Antibody variants against Mth938-like domain-containing protein

The target is Mth938-like domain-containing protein: MIDSYSFGKIVIDGKEYTNDVIIFPDRVKSGWWRKEGHSLYPEDIEDITKESPEVLVVGTGAYGRLSIPSKTREYIKSDGIEIIAEKTEEACKTYNDLKDEKKTIAALHLTC

The starting antibody Fv, numbered sequentially along each chain, is: VH: QVQLQESGPGLVKPSQTLSLTCSFSGFSLSNEKIRPGWIRQPSGKGLEWLAYILGKGFAFYNPSLKSRLTISKDTSKNQVSLKITSVTAADTAVYFCARLSNSIFYYWGQGTLVTVSS VL: DIQMTQSTSSLSASVGDRVTITCRASQRIDGVLAWYQQKPGKAVKLLIYYADKLESGVPSRFSGSGSGTDYTLTISSLQQEDFATYFCQQWASLPFTFGQGTKLEIK

Co-folded model of the target and the binder:
């Protein structure tokens, strides 16, 4: 459960993280790195697609600057995964609402 | 063959609740890939997305109206409903129901005008 | 929220003309954009999805292009039935947002 979010900081199950994160149903991966800091590509989410979630929630940053190109969306949809992209504050709310109803993974950009 | 038909009150007084229904034919709302939703268009203005339903009932709302909106579906009647509480003149618009496919509004109804006036 | 801007609200043209309608996003949407056609009293019709993919049953005179923030809809040879309002929509991020529309009128 995401307890709080602010620019550059997220608290998940009482633990603070200051780098981008992936939230799996049973664990949090900190220090999530992307090939390009402002774009999400299929190679950035291989760990996510291997888990076969029903929903991937993407937090695009506090100002929504993380882009998810159409090719990456086609890749995610071809695996049967529903993608929900929002600014990270809203993505946190969406994740908390969905996590108990669907197999949900969140990939969250914490800054811009 | 796919048809969406809005039904609404036409005229609503300020502060009341606006209720709309959309009847679907040519497909079933029990299909979890179908995402029913609502869009509105105030006279002489652009389109504004209001809500859609994911799966069996999880709903997404436009944050600008979130506290006033409720979307629901009744799969037995093949219908989707929208309620907007505490309406004002700013809620006067043509209301469209629609079906999302791949995050796009693939099928639209013809729209129903709702006027908020005392 | 991502604002979609269609800088031209109305455009006059003749049958046979080549017409271009533009749409700009307030931030990168990288091809996650659709175009729609609206005529009075009729259901809105999807024309283009993913910026450049033609929907089934849409005439080939319609095409889309663009990347990043800037997108265009082109009608290569305008027909009588093409006089309508055209608008773009992004689905790169919630909330979904639309351009305000471009009305294409007979010159």
């Amino acid at each position: 459960m995401i307890d709080s979010y602010s620019f550059g900081k997220i608290v998940i199950d009482g633990k603070e993280y200051t780098n981008d994160v992936i939230i799996f149903p049973d664990r949090v991966k900190s220090g999530w790195w992307r090939k390009e800091g402002h774009s999400l590509y299929p190679e950035d989410i291989e760990d996510i697609t291997k888990e076969s979630p029903e929903v991937l929630v993407v937090g695009t940053g506090a100002y929504g600057r993380l882009s998810i190109p159409s090719k990456t969306r086609e890749y995610i949809k071809s695996d049967g995964i529903e993608i929900i992209a929002e600014k990270t504050e809203e993505a946190c709310k969406t994740y908390n609402d969905l996590k108990d109803e669907k197999k949900t993974i969140a990939a969250l950009h914490l800054t811009c | 063959q796919v048809q969406l038909q809005e039904s609404g009150p036409g005229l609503v007084k300020p502060s009341q609740t606006l209720s709309l229904t959309c009847s679907f034919s040519g497909f079933s709302l029990s299909n979890e890939k179908i995402r029913p939703g609502w869009i509105r268009q105030p006279s002489g203005k652009g389109l504004e997305w209001l809500a859609y339903i994911l799966g069996k009932g999880f709903a997404f709302y436009n944050p600008s109206l979130k506290s006033r909106l409720t979307i629901s579906k009744d799969t037995s009647k093949n219908q989707v409903s929208l309620k907007i509480t505490s309406v004002t003149a700013a809620d006067t618009a043509v209301y469209f129901c629609a079906r999302l496919s791949n995050s796009i509004f693939y099928y639209w109804g013809q729209g129903t005008l709702v006027t908020v006036s005392s | 929220d991502i604002q979609m801007t269609q800088s031209t609200s109305s455009l006059s043209a003749s049958v046979g003309d080549r017409v271009t309608i533009t749409c700009r996003a307030s931030q990168r949407i990288d091809g996650v954009l659709a175009w729609y056609q609206q005529k009075p009293g009729k259901a809105v019709k999807l024309l283009i999805y993913y910026a450049d993919k033609l929907e089934s049953g849409v005439p080939s005179r319609f095409s889309g292009s663009g990347s990043g923030t800037d997108y265009t809809l082109t009608i290569s040879s305008l027909q009588q039935e093409d006089f309508a309002t055209y608008f773009c929509q992004q689905w790169a991020s919630l909330p979904f947002t639309f351009g305000q529309g471009t009305k294409l009128e007979i010159k």

Every structure and effect on binding described here is computed, not measured.

Does heavy R35Y weaken the interaction between the binder and the target?

Prediction: Yes, it greatly weakens the modelled interaction. Heavy Arg35, in CDR-H1, forms a salt bridge with Glu82 on a target strand, whereas the tyrosine mutant cannot be placed reliably. A rigid aromatic ring may be too bulky here. The starting design remains the baseline.

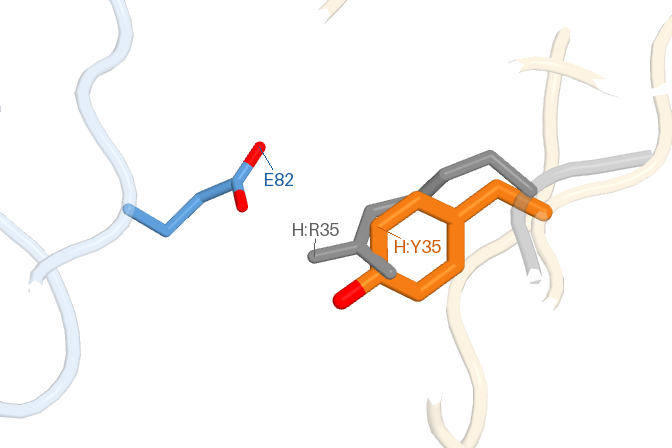
Heavy R35Y laid onto the baseline pose near target Glu82, with the old side chain gray, the new one orange and the target blue. Here and below, any dashes link polar atoms that lie close in one sampled model; the text follows the consensus of the predictions, so the two can differ.

How does binding shift, if at all, with light G31Q?

Prediction: Computed binding shifts downward, and the change is dropped. Light Gly31, in CDR-L1, only grazes target Ser70. With glutamine, no dependable binding arrangement emerges, so the cause is uncertain, though the loop may need glycine's small size or flexibility.

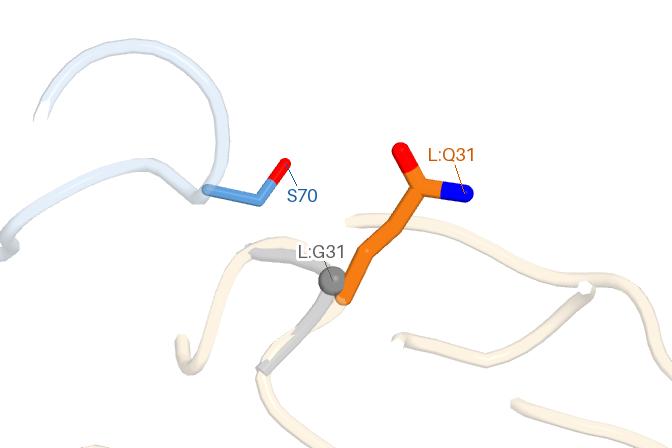
Light G31Q beside target Ser70.

Does heavy F60K improve binding, or is it a liability?

Prediction: It improves predicted binding and joins the baseline. Heavy Phe60, in CDR-H2, rests against target Ile84 and Thr94. Lysine instead forms a salt bridge with target Glu86 and a hydrogen bond to Thr94, suggesting that this patch suits a charged donor better than a nonpolar ring. Elsewhere, heavy Glu32 pairs with target Lys102 and heavy Phe58 meets target Thr94, while heavy Leu54 leaves target Glu82.

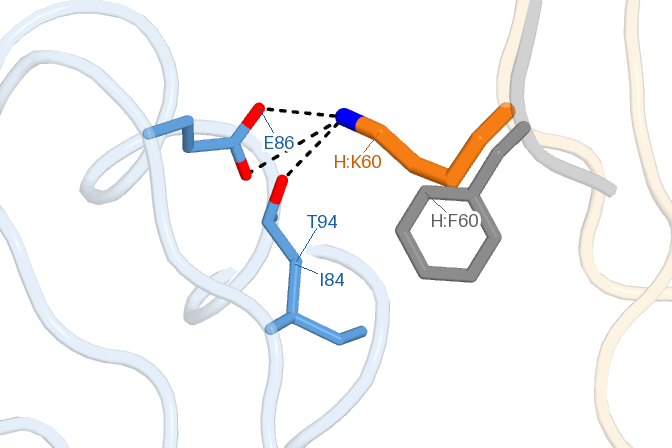
Heavy F60K with target Ile84, Glu86 and Thr94.

Does light A92E weaken the interaction?

Prediction: Yes, the modelled interaction weakens, so alanine stays. Light Ala92, in CDR-L3, hydrogen-bonds through its backbone to target Arg73. Glutamate keeps that bond and adds a salt bridge to the same arginine, packing against target Ser67 and a hydrogen bond to the target Ile68 backbone. However, light Asp30 loses its backbone bond with target Ser70. That loss, or the cost of burying a charge, may outweigh the gains.

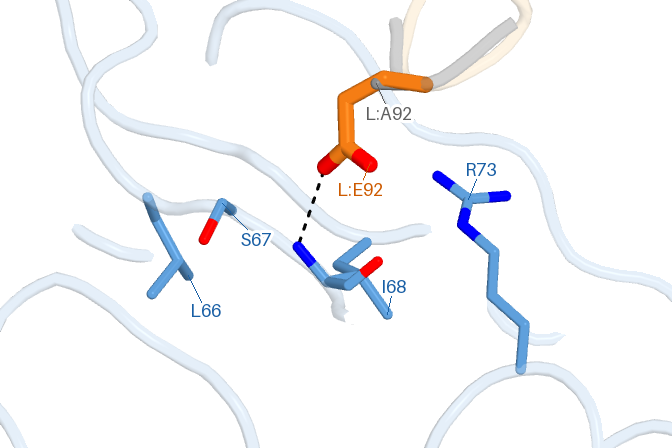
Light A92E among target Leu66, Ser67, Ile68 and Arg73.

Can you tell me how binding shifts, if at all, with light Y50R?

Prediction: It is expected to shift downward, and the baseline stands. Light Tyr50, in CDR-L2, lies across Ser70, Arg73 and Glu74 of a target helix. Arginine engages only Glu74, through packing and a salt bridge. The charge pair apparently cannot replace the ring's broad coverage.

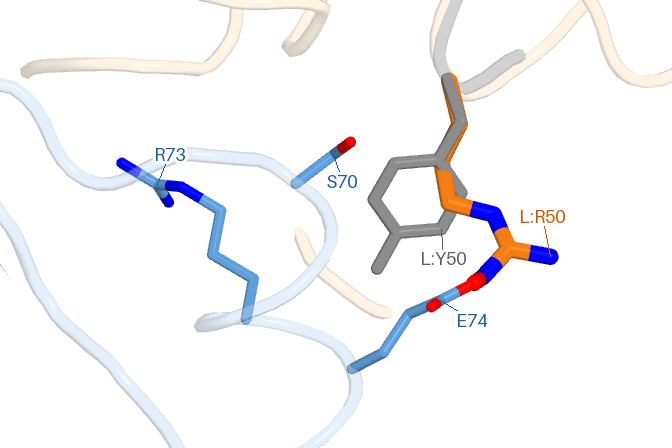
Light Y50R against target Ser70, Arg73 and Glu74.

Is light S93L an improvement or a liability?

Prediction: It improves computed binding and is carried forward. Light Ser93, in CDR-L3, only brushes target Thr60, Ala85, Glu86 and Lys87. Leucine packs against Thr60 and Glu86, probably filling space that serine leaves open. The gain comes even though light Arg28 loses its hydrogen bond to target Ser39.

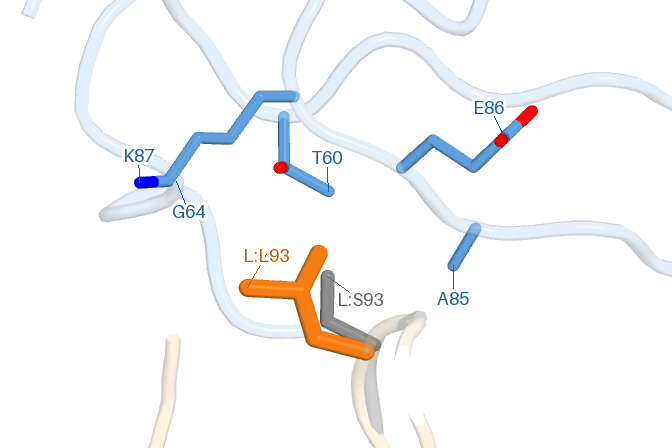
Light S93L with target Thr60, Gly64, Ala85, Glu86 and Lys87.

Does heavy E32D weaken the binder's hold on the target?

Prediction: No, the modelled interaction is essentially unaffected, and glutamate stays. Heavy Glu32, in CDR-H1, forms a salt bridge with target Lys102 while sitting near the like-charged target Glu101. The shorter aspartate keeps the bridge, avoids Glu101 and bonds through its backbone to Lys102. Heavy Leu54 also reaches that lysine, and light Arg28 regains target Ser39. These contacts do not explain the lack of benefit.

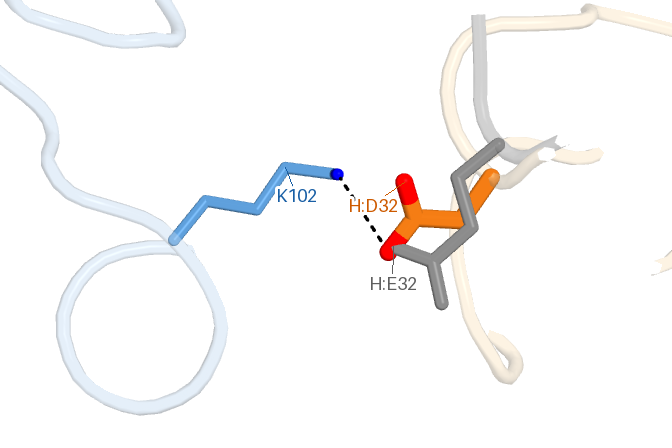
Heavy E32D beside target Lys102.

How does binding shift, if at all, in the heavy K56R mutant?

Prediction: Computed binding does not shift appreciably, so lysine remains. Either residue at this CDR-H2 position leans on target Glu101 and hydrogen-bonds to it through the binder's backbone, which may explain the tolerance. Light Arg28 recovers its bond to target Ser39, with no evident payoff.

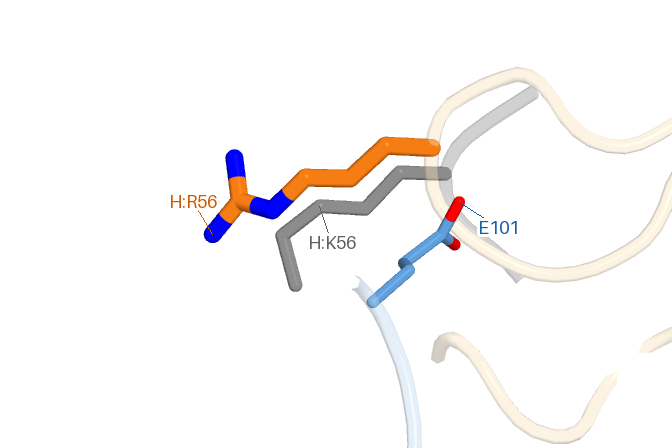
Heavy K56R beside target Glu101.

Does light Y50D improve binding, or is it a liability?

Prediction: It is a predicted liability and is set aside. In the current baseline, light Tyr50 covers target Ser70 and Glu74. Aspartate still touches Ser70 but brings a negative charge close to Glu74. Repulsion may contribute, yet arginine also fares worse here, making the loss of the ring the likely common cause.

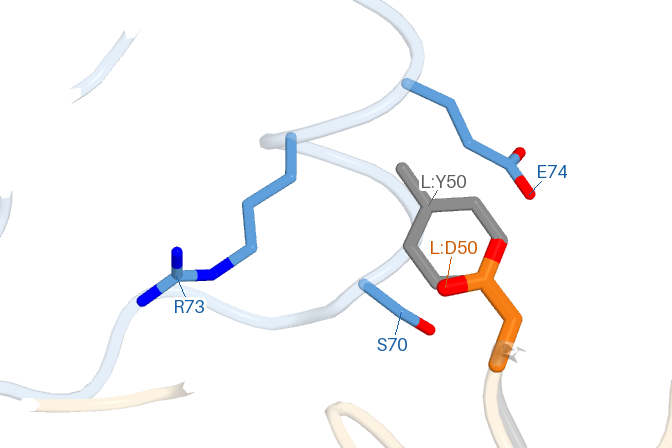
Light Y50D against target Ser70, Arg73 and Glu74.

Does light R28Q weaken the interaction?

Prediction: Yes, it weakens the computed interaction, and arginine is retained. Light Arg28, in CDR-L1, has no persistent target contact in this baseline, and glutamine merely skims target Ser67. The contacts offer little explanation, although arginine's bond to target Ser39 in related designs hints at an intermittent role.

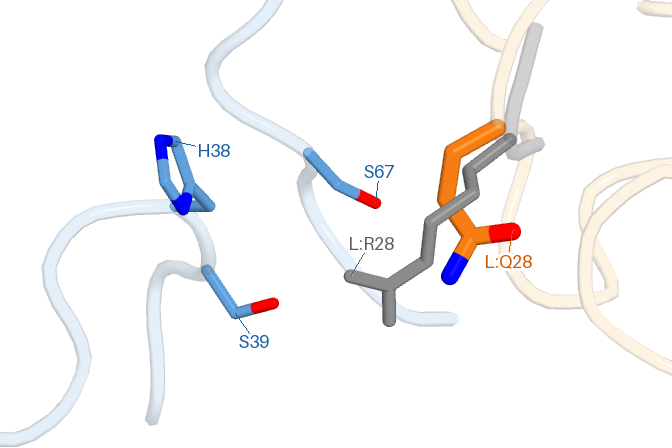
Light R28Q near target His38, Ser39 and Ser67.

Which way does binding shift, if at all, with light D30E?

Prediction: Modelled binding shifts downward, leaving the baseline as it is. Light Asp30, in CDR-L1, hydrogen-bonds to target Ser67, sits against target Pro69 and pairs backbone to backbone with target Ser70. Glutamate preserves all but the Ser67 bond. Its extra methylene probably carries the carboxylate out of position.

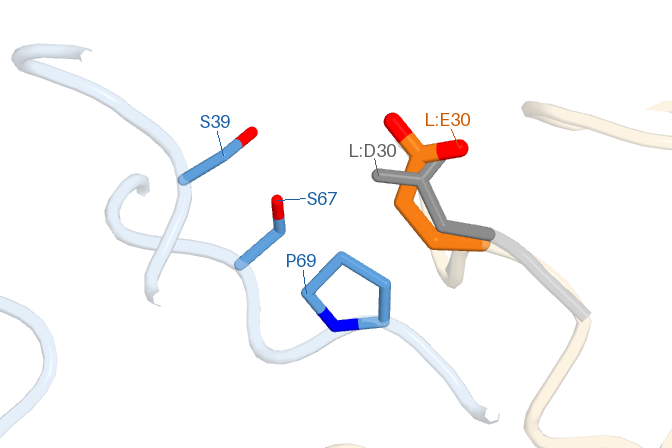
Light D30E with target Ser39, Ser67 and Pro69.

Does light V32K help binding, or is it a liability?

Prediction: It is a major liability for predicted binding, and valine stays. Light Val32, in CDR-L1, nestles against target Ser70 and Arg73. The lysine mutant yields no trustworthy complex, so its contacts are unknown. A long, positive side chain could both crowd the helix and repel Arg73.

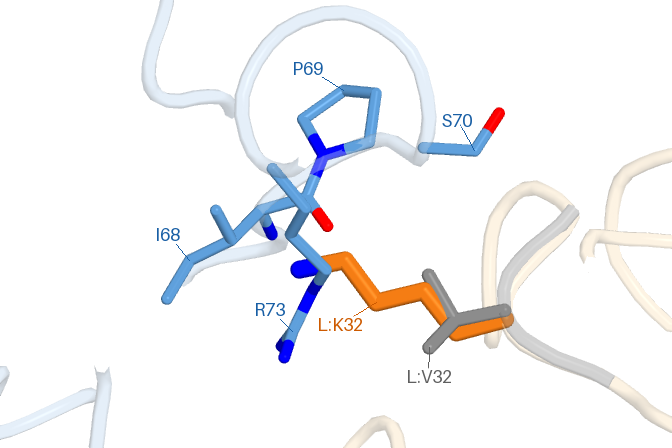
Light V32K laid onto the baseline pose, with target Ile68, Pro69, Ser70 and Arg73.

Does heavy G57R weaken the interaction?

Prediction: No, the modelled interaction tightens, and this mutant becomes the baseline. Heavy Gly57, in CDR-H2, makes no lasting target contact, while arginine just reaches target Glu101. Light Arg28 also regains its bond to target Ser39. Attraction to the acidic helix is plausible, but such slight contact does not establish the cause.

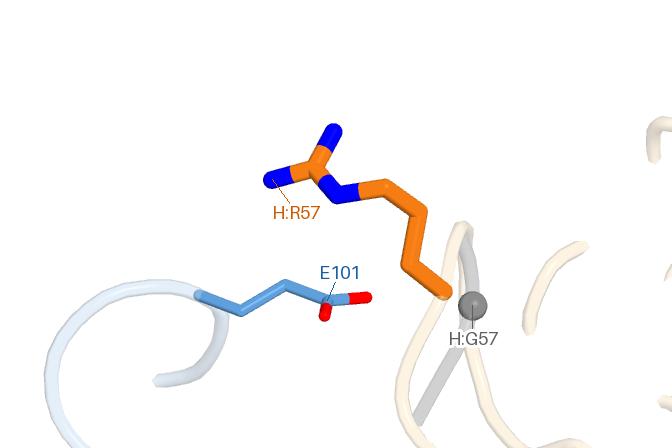
Heavy G57R near target Glu101.

How does binding shift, if at all, with heavy R35I/light W91Y?

Prediction: Computed binding shifts upward, and both changes enter the baseline. Heavy Arg35 has a salt bridge with target Glu82 and a hydrogen bond to the target Ile83 backbone; isoleucine trades these for packing against Glu82. In CDR-L3, light Trp91 rests on target Arg73, whereas tyrosine bonds to it through its own backbone. Heavy Leu54 gains contact with target Val55 and Lys102, and heavy Asn102 bonds to the target Ile81 backbone. The smaller side chains may let neighboring loops settle closer, but neither change can be credited alone.

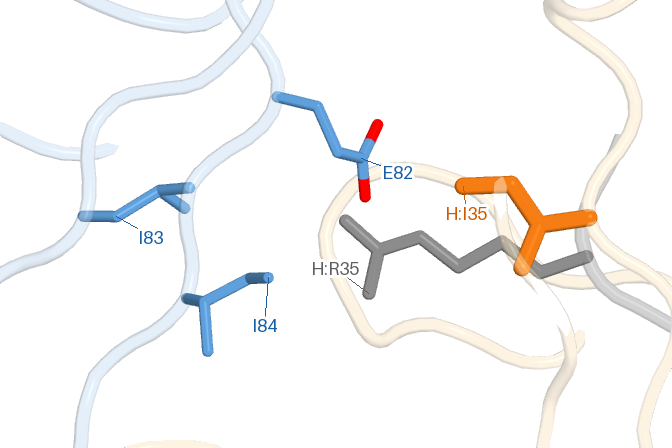
Heavy R35I with target Glu82, Ile83 and Ile84.

Does heavy L54D/S101N improve binding, or is it a liability?

Prediction: It is expected to be a severe liability, and neither change is kept. In CDR-H2, heavy Leu54 packs against target Val55 and Lys102, while aspartate forms a salt bridge with that lysine. In CDR-H3, heavy Ser101 lightly touches target Glu82, and asparagine finds no stable partner. Heavy Lys56 gains packing against target Lys102, but heavy Glu32 loses its bridge there and its proximity to target Glu101, and heavy Ile35 leaves target Glu82. Sacrificing nonpolar contact merely to swap salt bridges may be costly, though the two changes cannot be separated.

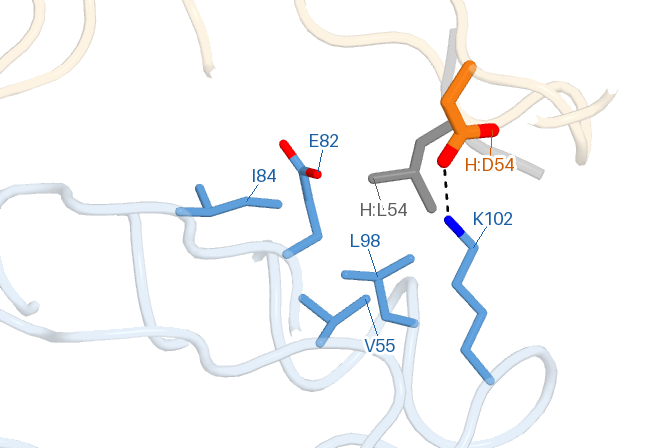
Heavy L54D among target Val55, Glu82, Ile84, Leu98 and Lys102.

Does heavy E32D weaken the interaction on the current baseline?

Prediction: No, the computed interaction is again essentially unaffected, and glutamate stays. Both acids form the salt bridge with target Lys102, and this time both sit near target Glu101. Side-chain length appears to matter little here.

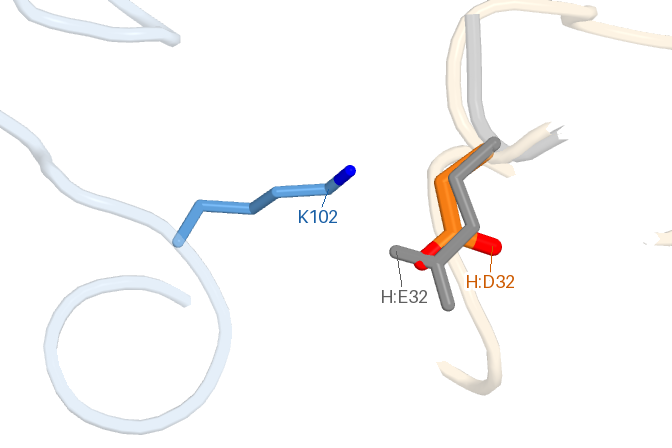
Heavy E32D with target Lys102.

The best design overall carries heavy R35I/G57R/F60K and light W91Y/S93L, and is predicted to bind far better than the start, with a confidently modelled interface: VH: QVQLQESGPGLVKPSQTLSLTCSFSGFSLSNEKIIPGWIRQPSGKGLEWLAYILGKRFAKYNPSLKSRLTISKDTSKNQVSLKITSVTAADTAVYFCARLSNSIFYYWGQGTLVTVSS VL: DIQMTQSTSSLSASVGDRVTITCRASQRIDGVLAWYQQKPGKAVKLLIYYADKLESGVPSRFSGSGSGTDYTLTISSLQQEDFATYFCQQYALLPFTFGQGTKLEIK

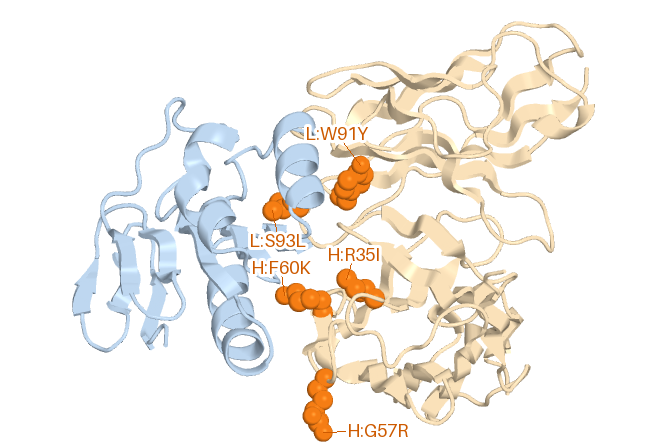
The final complex, with the target pale blue, the binder pale orange and side chains that differ from the start as orange spheres.

What does this target want from a binder?

On the light chain, the predictions favor a close fit to the target loop and helix from Ser67 to Glu74: a short acid at light 30, glycine at 31, compact valine at 32, an aromatic ring at 50 and small alanine at 92. They also favor arginine at light 28 and leucine at light 93, the latter against target Thr60 and Glu86. Light Lys53 pairs with target Glu74, and light Leu94 shares a backbone bond with target Ala85, though neither position is varied.

On the heavy chain, they favor positive side chains at 60, facing target Glu86, and at 57, near target Glu101. Either acid serves at heavy 32, and lysine or arginine at heavy 56. Nonpolar packing comes from heavy Ile35, Leu54 and Phe58, although Ile35 is supported only together with light Tyr91, Leu54 only by a double mutant, and Phe58 is untested.

The predictions argue against tyrosine at heavy 35, the heavy L54D/S101N pair, longer side chains at light 30 to 32, and either charge at light 50. A new salt bridge tends not to pay when it displaces existing packing or a backbone hydrogen bond.